Researcher: What surface does the nanobody cover on this DUF424 family protein from a Candidatus Aenigmatarchaeota archaeon?

The target sequence is: MRAQQPNPSDPKKFWCKVYQTKHEVVAAICDEDVLGRTLEDEKFKLTVNRSFYGGLLIGERVALKIMQKVTIGNLMGEHIVEVALRGGFITRENLIFIDGVPHAQFAKLNQR

The starting nanobody is: EVQLVESGGGLVQAGGSLRLSCVASGISLEDDVLAWYRQPPGNERDWVATIEGSEIYYADSVKGRFTVSRDNAKNTLYLQMNSLEPEDTATYYCWDLETNIWGQGTLVTVSS

The two are predicted to dock like this:
């Protein structure tokens, strides 16, 4: 079993949609291969909606840039969650799993 | 004030080519995440391509036929459209992620 095989010639891609409200800037980001999937387990059944996440396709560098700029991030998928963990935007306490797919949301607070 | 102005649209026969331009003012294209979208008549806007720095991604429906490029000296983003099909008929928009500004759009009509 190969638990973590690098794939250096196949960079990870993400769907992203950015929402600006009066008070917040929200980025909805999901792994490329998660968009449009229906996720179902004993507790949940949901579809990873194209209308919510399906804005534009980006790479990891752009995803990090967006997460730095927005006030709220809504993240769906193993790869985007890992990017956000490495970037310090979320912690493992932020994770829930839906049909084995991790989901997290962060909200930025003023640092004191 | 930030503005994006598309041009280059028109009527073309299937199999033909067009080059669209998006001239930006008030931002620097080399630092921003930019995208092309299109809105077919009676439909929602669809993502076409993303560019940031050297990273370029295309929708599957246009891969191999459309090419994005940038001229930083002219602060202009281009979309070269080859092998046009009637299904490419749409109003084409450029969009800047940083400012959430859209251009006014340029109409492309592809006749059979």
């Amino acid at each position: 079993m190969r638990a973590q095989q690098p794939n250096p010639s196949d960079p990870k891609k993400f769907w992203c949609k950015v929402y600006q409200t009066k008070h917040e800037v929200v980025a909805a980001i999901c792994d490329e291969d998660v968009l449009g999937r229906t996720l179902e387990d004993e507790k949940f059944k949901l579809t990873v909606n194209r209308s919510f996440y399906g804005g534009l396709l980006i790479g990891e560098r752009v995803a990090l840039k967006i997460m730095q700029k927005v006030t709220i991030g809504n993240l769906m998928g193993e790869h985007i969650v890992e990017v956000a963990l490495r970037g310090g935007f979320i912690t493992r306490e932020n994770l829930i799993f839906i049909d084995g797919v991790p989901h997290a949301q962060f909200a930025k607070l003023n640092q004191r | 004030e930030v503005q994006l102005v598309e041009s280059g649209g028109g009527l073309v026969q299937a199999g033909g080519s067009l080059r669209l331009s998006c001239v930006a003012s008030g931002i620097s294209l080399e630092d921003d995440v930019l995208a092309w979208y299109r809105q077919p008549p009676g439909n929602e806007r669809d993502w076409v391509a993303t560019i940031e720095g050297s990273e370029i991604y295309y929708a599957d429906s246009v891969k191999g036929r459309f090419t994005v490029s940038r001229d930083n000296a002219k602060n202009t983003l281009y979309l070269q459209m080859n092998s046009l099909e009637p299904e490419d008929t749409a109003t084409y928009y450029c969009w800047d992620l940083e400012t959430n500004i859209w251009g006014q759009g340029t109409l492309v009509t592809v006749s059979s």

Modeller: It covers a strand carrying the target's L56, L57 and I58, nearby K13 and W15, and a helical face where V62 and I66 lie among positively charged R61, K65 and K69. Every structure and outcome here is computed, and none is measured. Numbering runs sequentially along each chain, without an antibody scheme. The reference is the best design so far, and each mutant is built on it.

Researcher: Take V to T at position 33 with E to D at position 52. Does this mutant match, exceed or fall short of the start?

Modeller: It exceeds it in predicted binding and becomes the reference. In CDR1, T33 still lies against the target's V62 and adds a hydrogen bond to K65. In CDR2, the shorter D52 keeps its contact with V62 and salt bridge to R61, but loses the bridge to K65, which the binder's E98 picks up. The new hydroxyl may help, though neither edit can be credited alone.

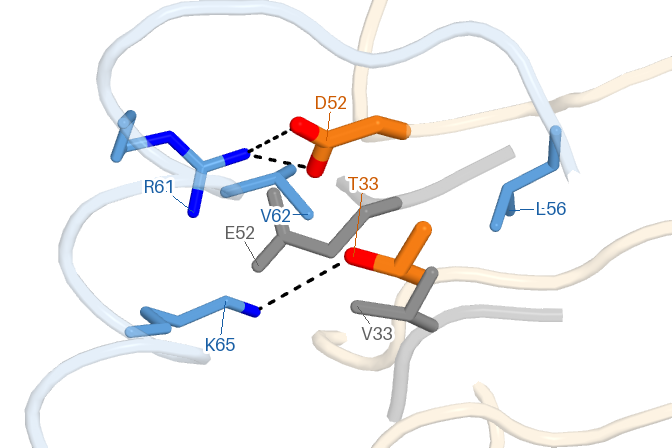
V33T and E52D near the target's L56, R61, V62 and K65, with old side chains gray, new ones orange and target residues blue. The close-ups each come from a single predicted structure, whose polar contacts are dashed; the description keeps to bonds found in a majority of the models.

Researcher: Is Y to S at position 57 likely to harm binding?

Modeller: Yes, severely, by prediction. The binder's Y57, in CDR2, rests against the target's K13, L57 and I58. Serine hydrogen bonds to K13 and still touches L57, but gives up I58, while the binder's W95 loses the target's L56. One polar contact apparently cannot replace a broad ring.

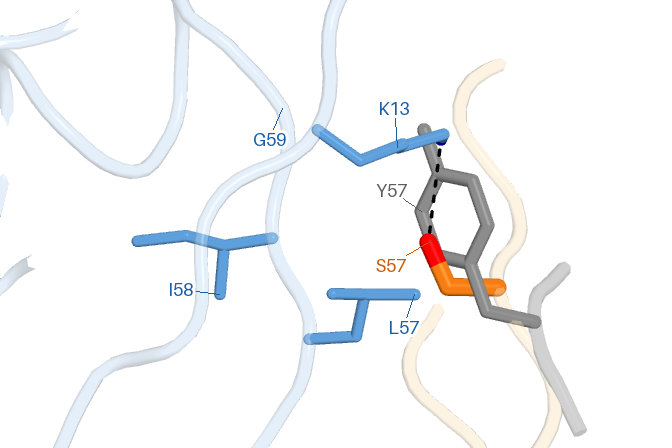
Y57S beside the target's K13, L57, I58 and G59.

Researcher: Frankly, is T to V at position 50 with Y to D at position 57 bad news?

Modeller: Yes, predicted binding suffers badly. In CDR2, V50 touches the target's L56 but lacks the hydroxyl that bonds T50 to the backbone of target L57. D57 trades the ring's packing for a salt bridge to K13. The pose shifts, and the binder's T33 loses its contacts. Either edit could be responsible.

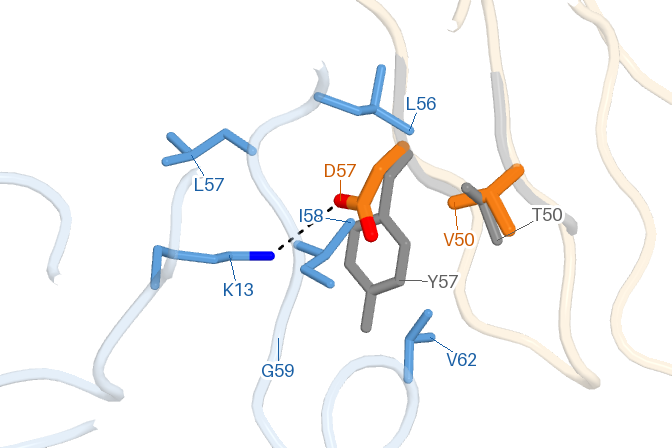
T50V and Y57D near the target's K13, L56, L57, I58 and V62, with the old binder laid onto the new pose.

Researcher: Choose a label for D to Q at position 52 with Y to V at position 57: beneficial, detrimental or neutral.

Modeller: Strongly detrimental, as modelled. No reliable pose emerges, so the new contacts are unknown. The edits remove both the charge that pairs with the target's R61 and the ring covering its strand, and their effects cannot be separated.

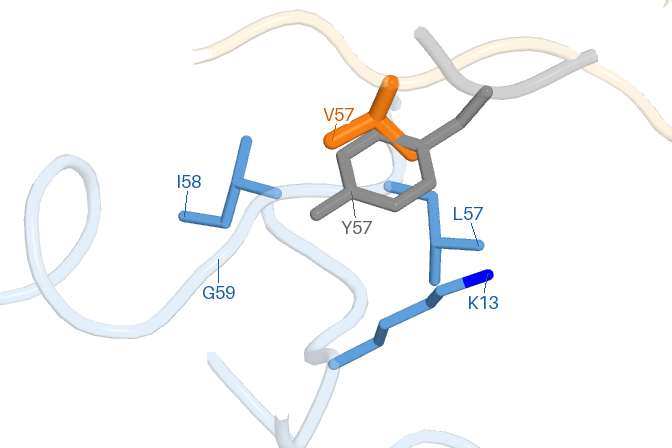
Y57V beside the target's K13, L57, I58 and G59.

Researcher: Does A to S at position 35 retain, exceed or fall short of the reference's binding?

Modeller: It falls far short in the prediction, with no dependable placement on the target. A35, in CDR1, only grazes the target's L56, so contacts do not explain the loss. A hydroxyl may be unwelcome in this nonpolar spot.

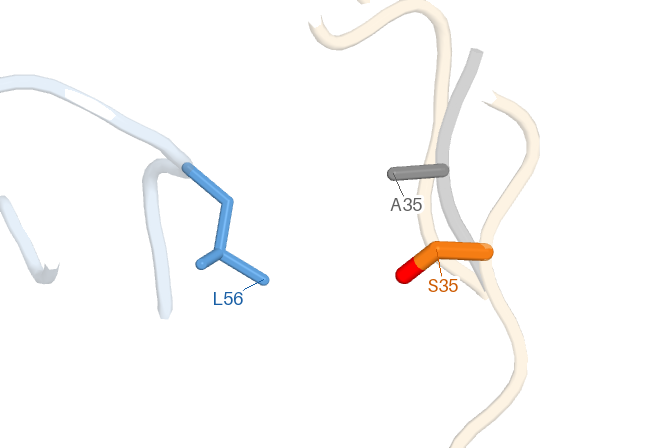
A35S beside the target's L56.

Researcher: Is Y to F at position 57 likely to be harmful?

Modeller: No, it is predicted to be neutral, and tyrosine stays. Phenylalanine covers the target's K13, L57 and I58 too, and reaches G59. Given the serine result, the ring seems to matter and its hydroxyl seems dispensable.

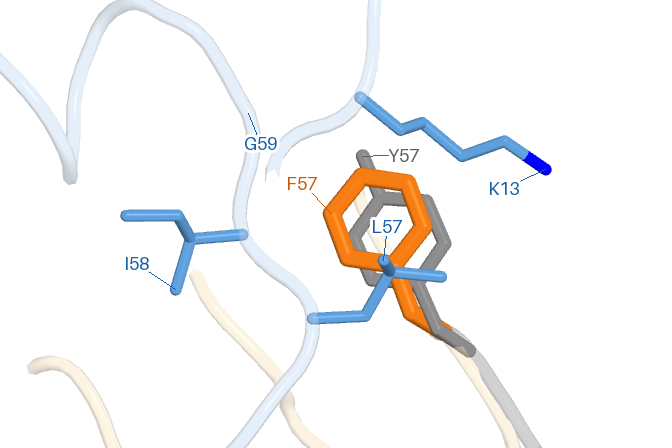
Y57F beside the target's K13, L57, I58 and G59.

Researcher: Is N to F at position 100 bad news?

Modeller: No, good news: predicted binding rises, and this becomes the reference. In CDR3, N100 merely brushes the target's Q20, whereas F100 settles against V18, Q20, V25 and K69. The binder's W95 also gains contact with V18. The ring probably buries a nonpolar patch that asparagine leaves uncovered.

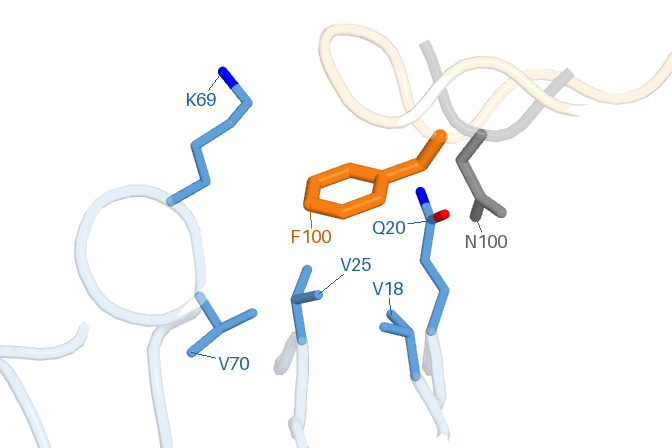
N100F among the target's V18, Q20, V25, K69 and V70.

Researcher: Which label fits L to I at position 97?

Modeller: Neutral, by prediction, so leucine stays. Both side chains sit against the target's I66 from CDR3, suggesting that this hydrophobic contact tolerates either branching pattern.

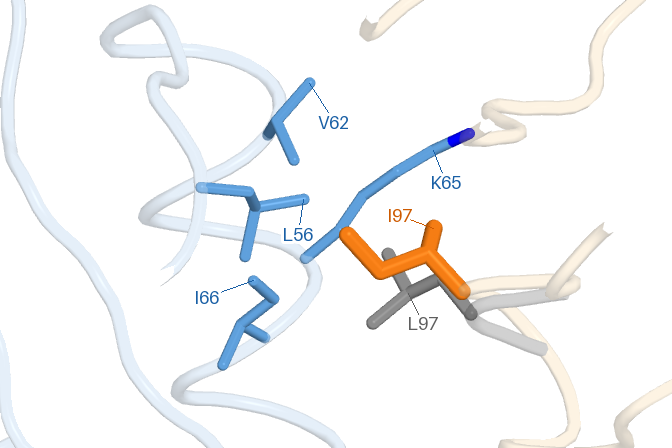
L97I near the target's L56, V62, K65 and I66.

Researcher: How does E to D at position 98 compare with the reference?

Modeller: It exceeds it in modelled binding and is carried forward. In the reference, CDR3's E98 makes a backbone hydrogen bond to the target's K69. D98 keeps that, lies against K65 and K69, and forms a salt bridge with K65. The binder's L97 also reaches V62. The shorter acid seems to fit these lysines more snugly.

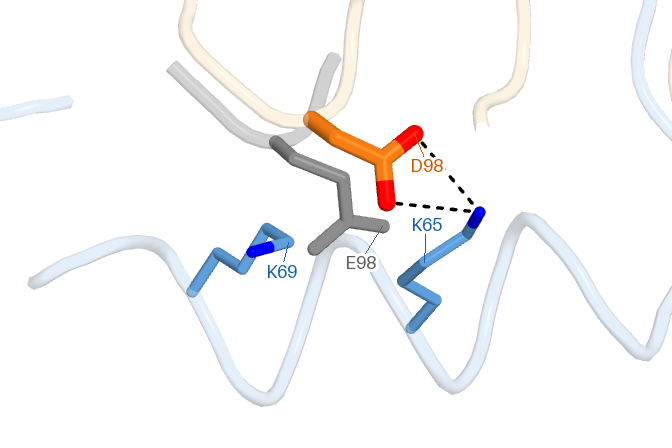
E98D beside the target's K65 and K69.

Researcher: Is L to I at position 29 likely to do harm?

Modeller: No, the predicted effect is neutral, and the edit is not kept. Neither side chain at this CDR1 position touches the target consistently.

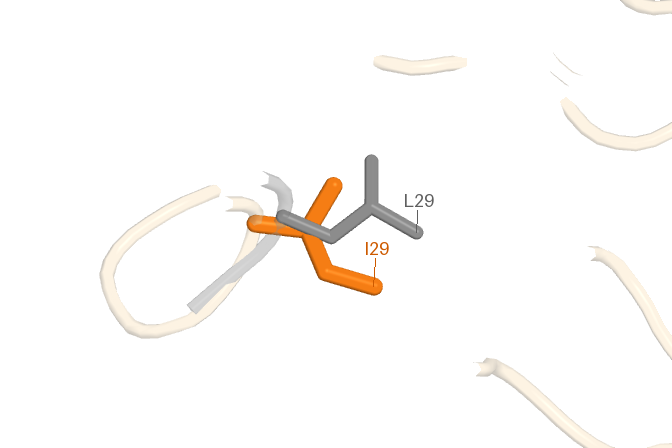
L29I, with no target residue close enough to draw.

Researcher: Is W to F at position 95 with F to K at position 100 bad news?

Modeller: Yes, predicted binding drops steeply. In CDR3, W95 rests on the target's V18 and L56, while the smaller F95 holds no lasting contact. K100 only skims V18 and Q20 and loses V25. New polar contacts elsewhere do not compensate. Lost hydrophobic coverage is the likely cause, though each edit's share is unknown.

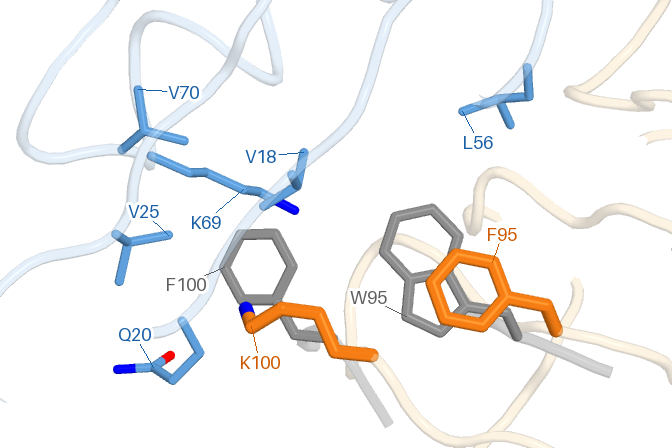
W95F and F100K near the target's V18, Q20, V25 and L56.

Researcher: Pick a label for S to T at position 28.

Modeller: Neutral in the prediction, so serine remains. This CDR1 position has no stable contact with the target before or after, which probably leaves the extra methyl little to do.

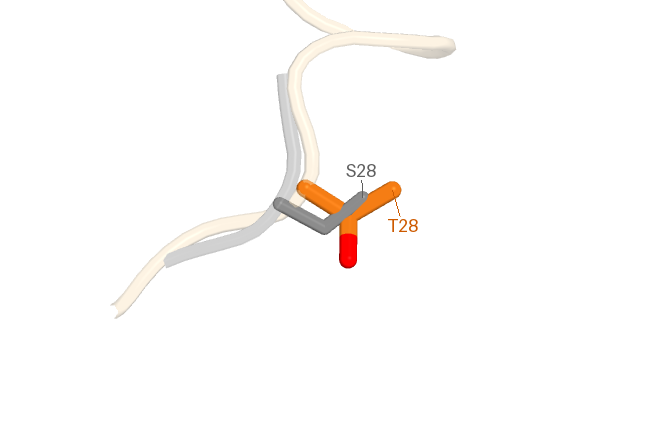
S28T, with no target residue near enough to show.

Researcher: Does Y to L at position 57 with D to Y at position 98 match, beat or trail the reference?

Modeller: It trails in predicted binding. Leucine touches the same target residues as the ring, K13, L57 and I58. Y98 keeps the backbone hydrogen bond to K69 but loses the packing on both lysines and the bridge to K65. That points toward the missing acid, without clearing leucine.

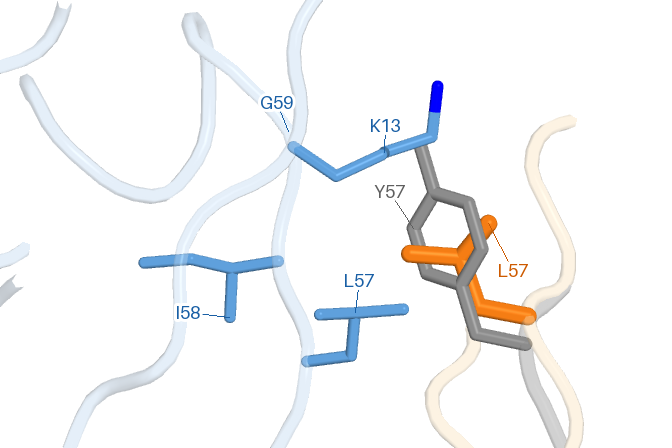
Y57L beside the target's K13, L57, I58 and G59.

Researcher: Is T to W at position 50 likely to be harmful?

Modeller: Yes, the predicted harm is large, and no trustworthy pose is found. Tryptophan removes the hydroxyl that bonds to the backbone of the target's L57, and is probably too bulky so close to the strand.

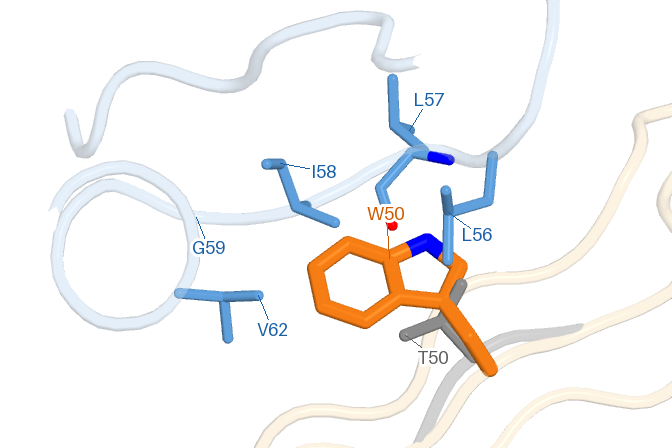
T50W near the target's L56, L57, I58, G59 and V62, with the mutant laid onto the earlier design's pose.

Researcher: Is D to N at position 52 bad news?

Modeller: Yes, computed binding suffers. In the current reference, D52 forms salt bridges with both R61 and K65 of the target. Asparagine keeps the contact with V62 but loses both bridges. Since the shapes are so similar, charge is probably what counts.

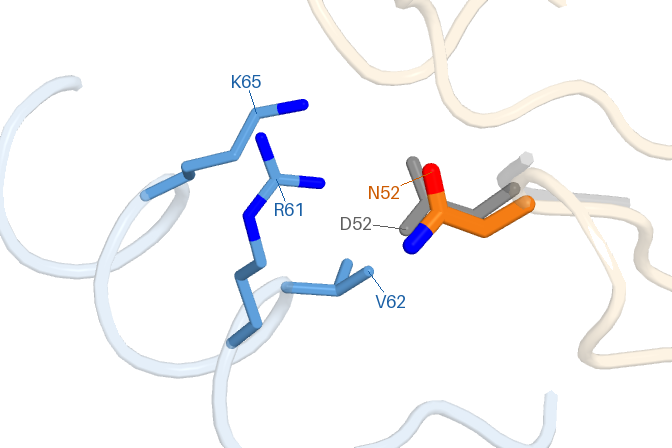
D52N beside the target's R61, V62 and K65.

Researcher: Which label suits Y to K at position 57 with F to R at position 100?

Modeller: Detrimental, with a large predicted loss. K57 still touches the target's K13, L57 and I58, but brings positive charge beside K13. R100 hydrogen bonds to Q20 and keeps V25, yet loses V18. Replacing rings with cations plausibly suits this lysine-rich surface poorly, though neither edit is isolated.

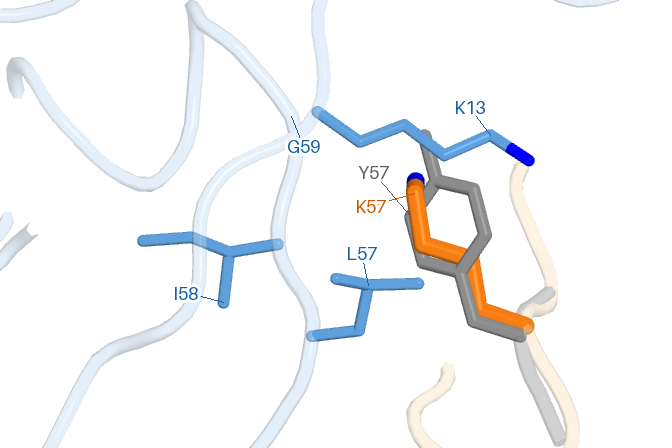
Y57K beside the target's K13, L57, I58 and G59.

Researcher: Which design comes out best, and what does this target want?

Modeller: The best carries V33T, E52D, E98D and N100F. It is predicted to bind far better than the start, with a confidently modelled interface.

Its sequence is: EVQLVESGGGLVQAGGSLRLSCVASGISLEDDTLAWYRQPPGNERDWVATIDGSEIYYADSVKGRFTVSRDNAKNTLYLQMNSLEPEDTATYYCWDLDTFIWGQGTLVTVSS

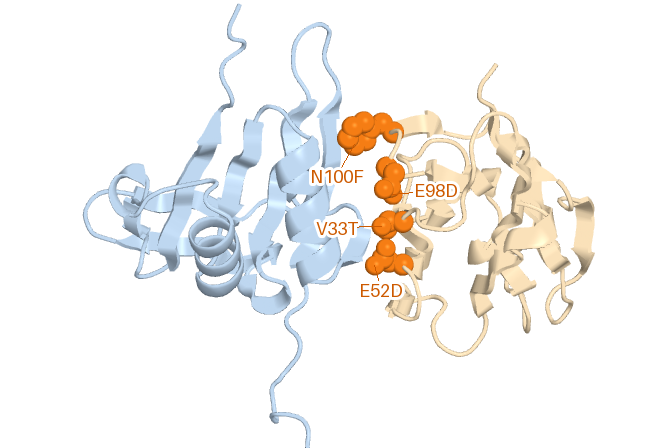
The final complex, with the target pale blue, the binder pale orange and side chains differing from the start as orange spheres.

The predictions favor short acids at binder positions 52 and 98, facing the target's R61, K65 and K69, with T33 hydrogen bonding to K65. They favor tyrosine or phenylalanine at 57, over the target's K13, L57 and I58, and phenylalanine at 100, over V18, Q20 and V25. Framework W47 and CDR3's W95 cover the target's L56, leucine or isoleucine at 97 meets I66, and the small T50 bonds to the strand's backbone.

They disfavor serine at 35 or 57, tryptophan at 50 and loss of the charge at 52. Less certainly, since the evidence comes from paired edits, they argue against shrinking W95, removing the acid at 98, or placing positive charges at 57 and 100.